A glutamate juts from a helix of the target, a CopG-family ribbon-helix-helix protein from Flavobacterium, right beside a patch of leucines, isoleucines and a valine. The starting nanobody met that glutamate with CDR2 and covered the patch with its loops and part of its framework.

Target sequence: MKTVILNVRVSEETRDALIEESSNKGISISENIRAILSNHIKEDIDEENTDFSAFANGFYNSNEFLYLITWIYDKKGQPQDNSEKHILIELKNILLRVIKDNALPKHLIEEFENVLVDLIRVINQYNPGNNQFKFCKLFENESFDYSGFSAHIASKGSITRIYI

Starting nanobody: QVQLQESGGGLVQPGGSLRLSCAASGSISNLFAMGWYRQPPGKQREWVATIFSSGSLYYADSVKGRFAISRDNAKNTVYLQMNDLKPEDTAVYYCNALQLPGDSWGQGTQVTVSS

In silico complex, binder last:
């Protein structure tokens, strides 16, 4: 099973409670945290249709993911957008699925969150012919990390089929 | 889907502060973020702030530095602390939950900033 490292800040109270609970169970704090997170994820998956889980395993080779990435890269340096509102809503839903998938590093998930916030702003202030995105402006600190995402894609065999 | 209930709106003088609350109940499956939008009189609804389940915070430029969004996970409640309020902050404030298959919205709470 492929494993990853998650870094998270917790309060001292939470840390101390986890240490005490782990000691009482006779396991390491890492084992206890993994068990807590695994049980939480299982409960959420059980509420959702099993089709959703099967979808996530192939998502990064999907037409939906390719559509989203193509749009993000087409927007690079092109803040003006003439898309119809329903297209933007479709992109929003795809972005939500990317954020749900835990396969990407946290810093890349945060890049997609930034795009999503900008997209929701434009959807709620939708004005045909006058939509302007912020995530895609060149040389801005708040812009999507095009080079970082491209480097991540290049490092993954199955993902490298996306020609960006 | 969650059901959302806002509270904390009211009348305040310019420069004052208010704290809005939004309690979420029901199913939290596929809940990605909660946030605040506002609809000023005669204008379209506009985004204010969002807090993602990851803890990431995002603000509209117009409120950055004056408003703070936060979450109490034990209560499934999101707050909007609004400081240095201006007459242009007058609006109905709506809580939003970003979920699949569709978003959830509260009924709104009125904030009025007037002398």
């Amino acid at each position: 099973m492929k494993t990853v490292i998650l870094n998270v800040r917790v309060s001292e109270e939470t840390r101390d409670a986890l240490i005490e609970e782990s000691s009482n169970k006779g396991i390491s704090i890492s084992e206890n945290i993994r068990a807590i997170l695994s049980n939480h994820i299982k409960e959420d998956i059980d509420e959702e249709n099993t089709d959703f889980s099967a979808f996530a395993n192939g998502f990064y080779n999907s037409n939906e993911f390719l559509y989203l990435i193509t749009w993000i890269y087409d927007k690079k340096g092109q803040p003006q957008d003439n898309s119809e509102k329903h297209i933007l809503i479709e992109l929003k839903n795809i972005l939500l699925r990317v954020i749900k998938d835990n396969a990407l590093p946290k810093h890349l998930i945060e890049e997609f969150e930034n795009v999503l916030v900008d997209l929701i702003r434009v959807i709620n202030q939708y004005n045909p012919g006058n939509n302007q995105f912020k995530f895609c402006k060149l040389f801005e600190n708040e812009s999507f990390d095009y080079s970082g995402f491209s480097a991540h894609i290049a490092s993954k065999g199955s993902i490298t089929r996306i020609y960006i | 889907q969650v059901q959302l209930q806002e509270s904390g709106g009211g009348l305040v003088q310019p420069g004052g502060s208010l704290r809005l609350s939004c309690a979420a109940s029901g199913s939290i499956s596929n809940l990605f973020a909660m946030g605040w939008y506002r609809q000023p009189p005669g204008k379209q609804r506009e985004w204010v702030a969002t807090i993602f389940s990851s803890g990431s915070l995002y603000y509209a430029d117009s409120v950055k530095g004056r408003f703070a969004i936060s979450r109490d996970n034990a209560k499934n409640t999101v707050y909007l602390q609004m400081n240095d309020l201006k007459p242009e902050d007058t609006a109905v404030y709506y809580c939003n939950a970003l979920q699949l298959p569709g978003d959830s919205w509260g009924q709104g709470t009125q904030v009025t900033v007037s002398s």

Every structure and outcome here was predicted by computer, with no check at the bench. Residues are numbered sequentially along each chain, not by an antibody scheme. Each mutant was built on the best design so far, the template, and compared with it.

The first mutation, F52A in CDR2, improved predicted binding. The phenylalanine had lain against the target's E113 (that glutamate), L116 and V117, whereas alanine only grazed E113. Elsewhere, the binder lost some E113 contacts, but its F32 reached target I99, and its Y37 and W47 gained hydrogen bonds to N124 and Q125. Removing the ring may have let the nanobody settle differently. This became the template.

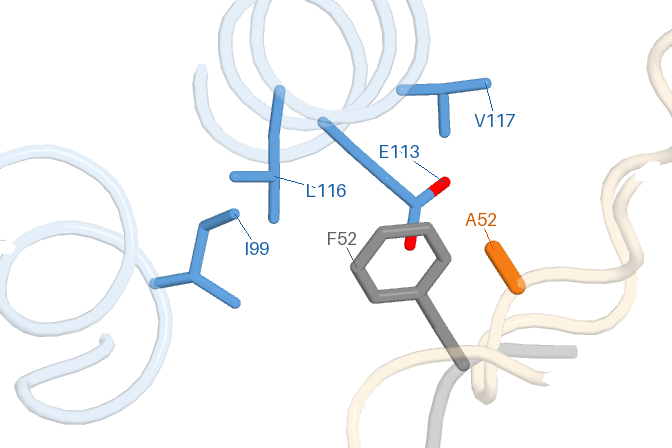
F52A near target I99, E113, L116 and V117, with the old side chain gray, the new one orange and target residues blue. Only one of the repeated predictions is pictured each time, with dashes for its possible hydrogen bonds; the discussion ignores those that don't recur across predictions.

T50R, also in CDR2, came out far behind in the prediction. Threonine had rested on target V117, and the mutant could not be placed reliably. A long, charged side chain probably fitted poorly against this nonpolar spot.

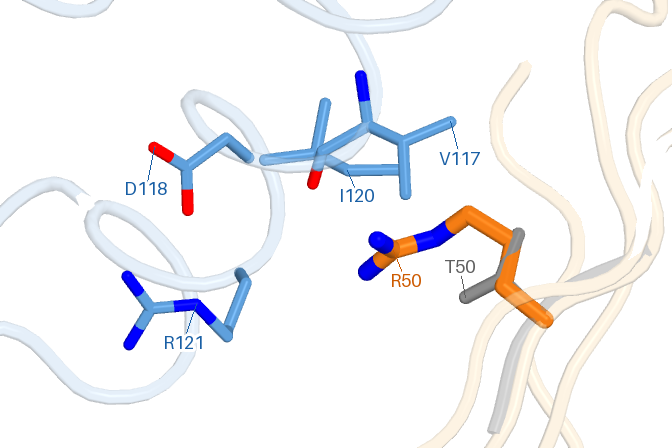
T50R laid onto the earlier design's pose, with target V117, D118, I120 and R121.

With Y58F in CDR2, predicted affinity was much higher. In the template, tyrosine had leaned on target N114 and V117; phenylalanine kept both and added E113. The two differ only by a hydroxyl, which may have been costly to bury without a steady hydrogen bond. The mutation was carried forward.

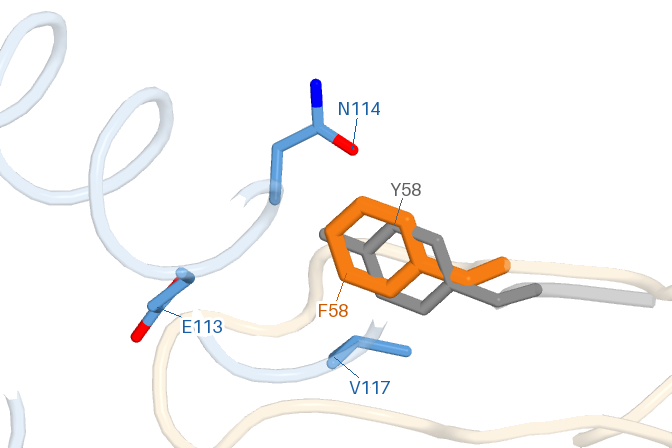
Y58F beside target E113, N114 and V117.

The S54Y mutant was predicted to bind more weakly. This CDR2 serine had hydrogen-bonded to target E113. Tyrosine touched N102, I109 and E113 and bonded to N102, but its hydrogen bond to E113 came from the backbone. The extra surface apparently did not replace a small, well-placed hydroxyl.

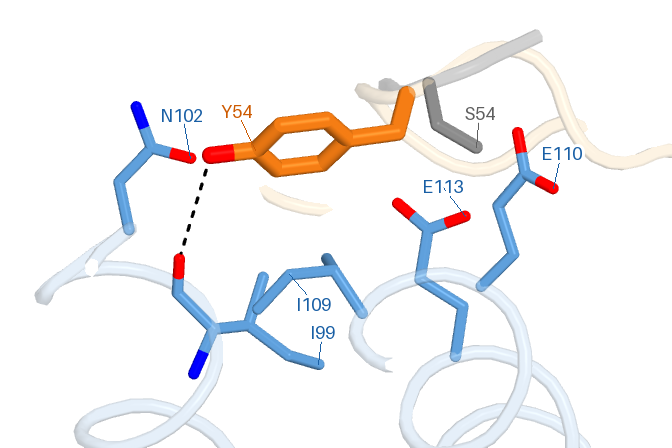
S54Y among target I99, N102, I109, E110 and E113.

S56R left predicted binding essentially unchanged. Where the CDR2 serine had only brushed target E110 and E113, arginine formed a salt bridge with E113 and hydrogen bonds to N114 and the E110 backbone. A salt bridge from binder D61 to target K134 disappeared, perhaps offsetting those gains. The template stayed as it was.

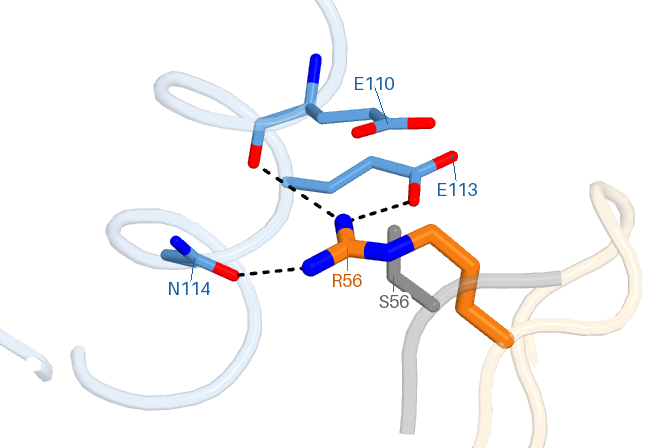
S56R with target E110, E113 and N114.

Combining M34V, S56R and L100D gave a mutant predicted to bind more tightly. In CDR3, position 100 traded a nonpolar contact with target L96 for a salt bridge with target K100. Binder R56 bonded to the E110 backbone, while position 34 in CDR1 made no lasting contact before or after. Binder R45 and S53 gained hydrogen bonds to N124 and E113, and N30 lost its bond to K100. The new charge pair was a plausible contributor, though it was not isolated. All three mutations entered the template.

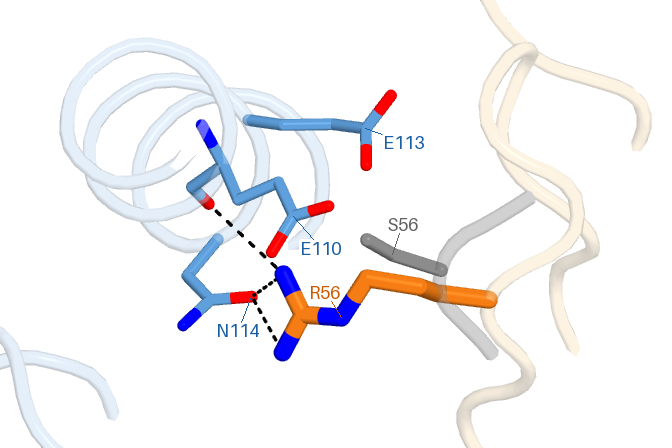
The S56R part of this mutant, near target E110, E113 and N114.

F32V, A33L and A52F together sharply reduced predicted binding. In CDR1, V32 kept the ring's contacts with target L96, I99 and K100, and L33 reached L116. F52 again covered L116 and V117, but the framework lost both hydrogen bonds to target N124. Added bulk may have shifted the binder, although no single mutation could be blamed.

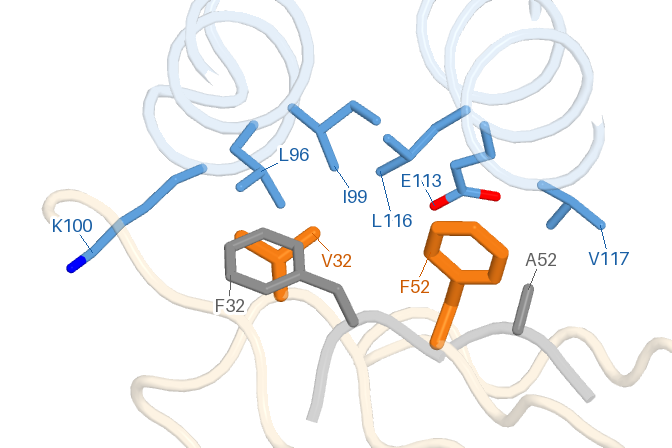
F32V and A52F with target L96, I99, K100, E113, L116 and V117.

A52F alone was inferior by the score. Alanine had touched only target E113, and the ring added L116 and V117. However, binder S53 and the S54 backbone lost their hydrogen bonds to E113. As with the first mutant, a small residue at 52 seemed to let other parts of the interface fit better.

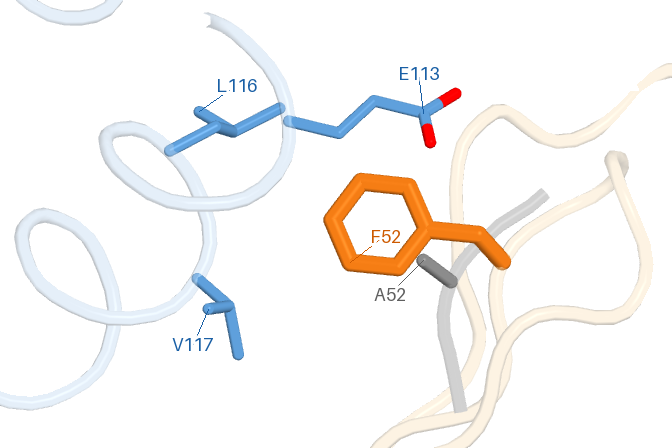
A52F against target E113, L116 and V117.

The mutant carrying N30S, A52F and D100P fell far behind in the prediction. Position 30 in CDR1 had no stable contact either way, and F52 regained target L116 and V117. Proline touched L96 in place of the salt bridge to K100, and framework hydrogen bonds to N124 and Q125 were lost. The drop exceeded that of A52F alone, hinting at a further cost from proline.

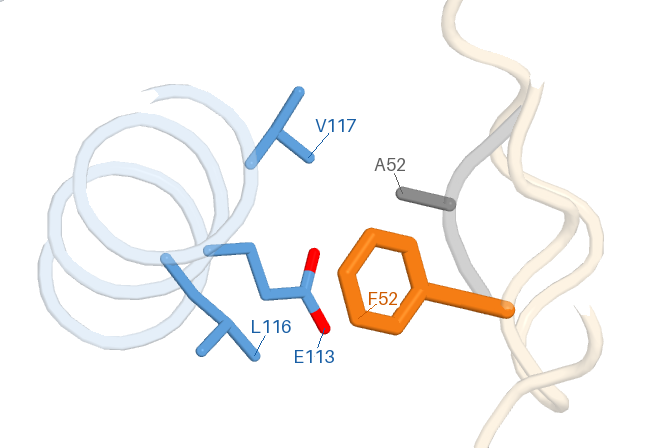
The A52F part of this mutant, with target E113, L116 and V117.

For F32V, D100P and G102I together, predicted affinity was much lower. V32 no longer reached target I99, P100 again swapped the K100 salt bridge for contact with L96, and position 102 in CDR3 remained without a steady partner. A new salt bridge from binder D103 to target K92 evidently did not compensate.

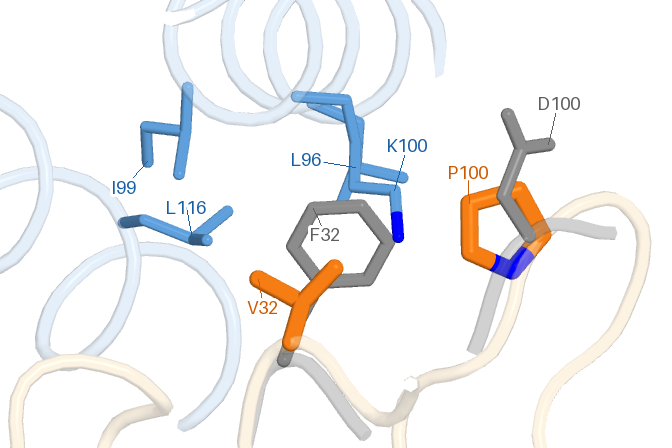
F32V and D100P near target L96, I99, K100 and L116.

S54N greatly reduced predicted binding. Serine had held target E113 through both side chain and backbone. Asparagine kept only a side-chain bond, and binder A52 lost touch with E113. Taken with S54Y, this suggested that the loop needed a small residue here to close around the carboxylate.

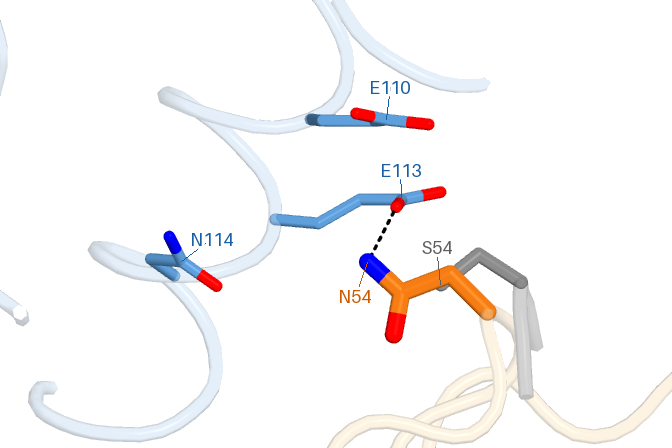
S54N beside target E110, E113 and N114.

F58V and Y59W in CDR2, with N96M in CDR3, were far inferior by the score. F58 had covered target N114 and V117, while Y59 and N96 had only skimmed K134 and N124. No trustworthy pose emerged, so new contacts could not explain the result; losing the ring at 58 was one possible cause.

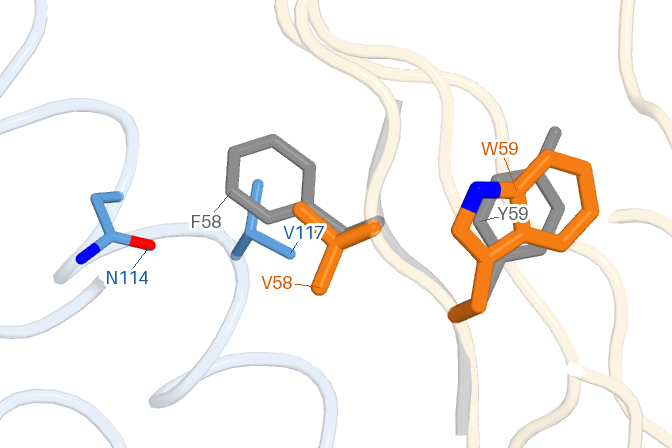
F58V and Y59W with target N114 and V117.

On its own, N30S made no real difference to predicted binding. Neither side chain steadily engaged the target, making it an unlikely cause of the earlier drop alongside A52F and D100P.

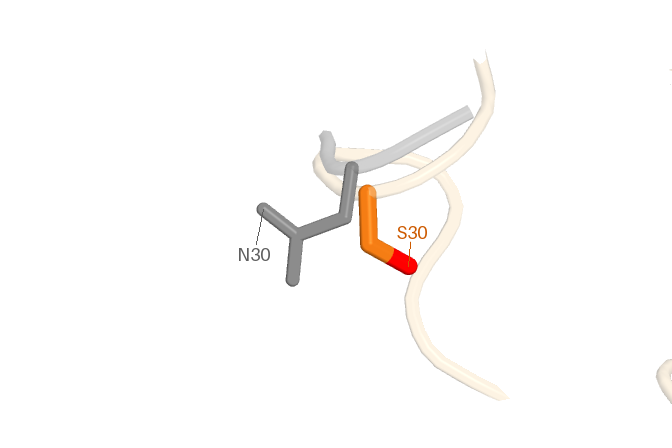
N30S, with no target residue close enough to draw.

R56N came out about level in the prediction. Arginine's hydrogen bond to the target's E110 backbone gave way to glancing contact with E110 and E113. Like the earlier serine-to-arginine swap, this implied that little depended on position 56.

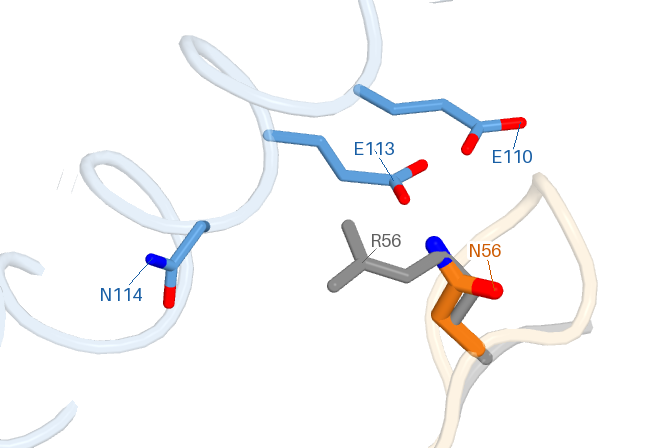
R56N near target E110, E113 and N114.

With S53N in CDR2, predicted affinity stayed about the same. Serine had hydrogen-bonded to target E113, and asparagine did so through its backbone, which may explain why the side chain was replaceable.

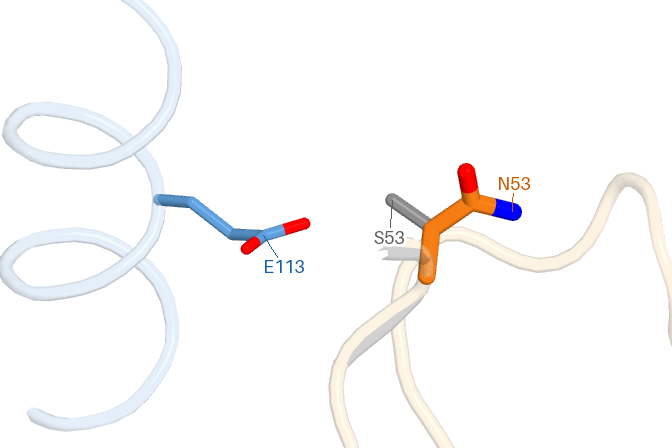
S53N and target E113, with the old binder laid onto the new pose.

The CDR1 mutant F32I was predicted to bind more weakly. Phenylalanine had spanned target L96, I99 and K100, but isoleucine reached only L96. Both are hydrophobic, so the ring's breadth was probably what mattered.

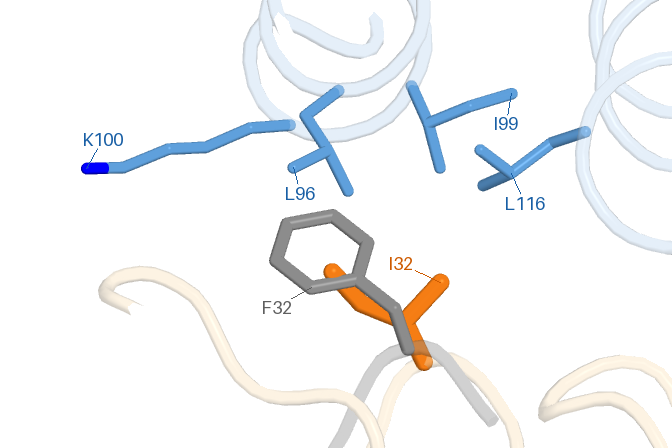
F32I among target L96, I99, K100 and L116.

N30S, R56S and D100P together lowered predicted affinity considerably. S30 had no steady partner, S56 lost the bond to target E110, and P100 gave up the K100 salt bridge while hardly reaching L96. Since single changes at 30 and 56 had been neutral, D100P was the likeliest cause, through lost charge, a constrained backbone or both.

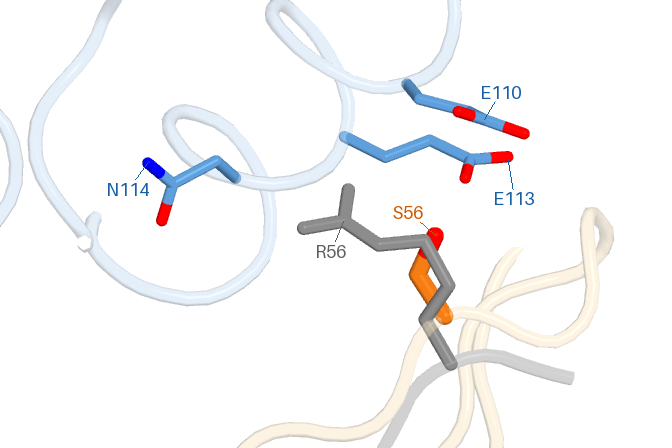
The R56S part of this mutant, with target E110, E113 and N114.

L98M in CDR3 left predicted binding about where it was. Leucine had nestled against target L96, L116 and I120; methionine kept L96 and I120 and exchanged L116 for K92. Either nonpolar chain seemed to cover the patch adequately.

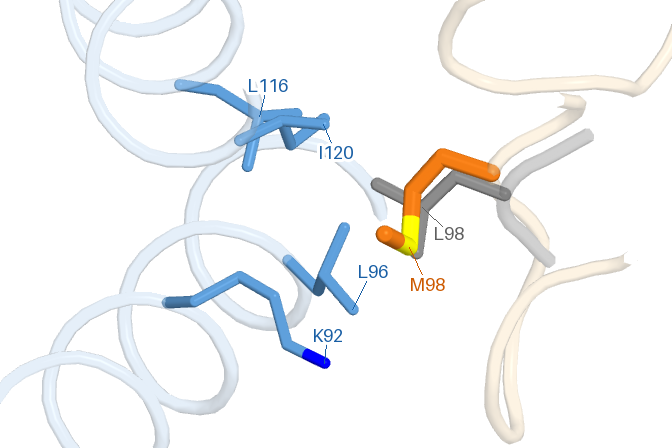
L98M with target K92, L96, L116 and I120.

The best design overall carried M34V, F52A, S56R, Y58F and L100D, and it was predicted to bind much more tightly than the starting nanobody.

Final sequence: QVQLQESGGGLVQPGGSLRLSCAASGSISNLFAVGWYRQPPGKQREWVATIASSGRLFYADSVKGRFAISRDNAKNTVYLQMNDLKPEDTAVYYCNALQDPGDSWGQGTQVTVSS

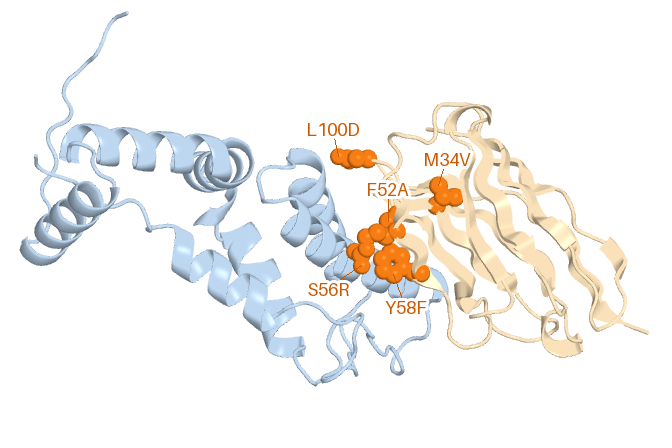
The whole final complex, with the target pale blue, the binder pale orange and side chains that differ from the start as orange spheres.

Against this target, the predictions favored a compact CDR2 around E113, with alanine at binder position 52 and serine at 54. They favored nonpolar cover beside it: phenylalanine at 58 over target N114 and V117, phenylalanine at 32 across L96, I99 and K100, and leucine or methionine at 98 against L96 and I120. Aspartate at binder position 100 appeared to suit target K100, though that evidence came only from combined mutations. Framework residues Y37, R45, W47 and W105 held the target's R121 to Q125 stretch, and binder K64 paired with E142, but none was varied.

Binder positions 30, 53 and 56 tolerated the substitutions tried. The changes to avoid, by these predictions, were arginine at 50, larger side chains at 52 or 54, a smaller branched residue at 32, and probably proline at 100.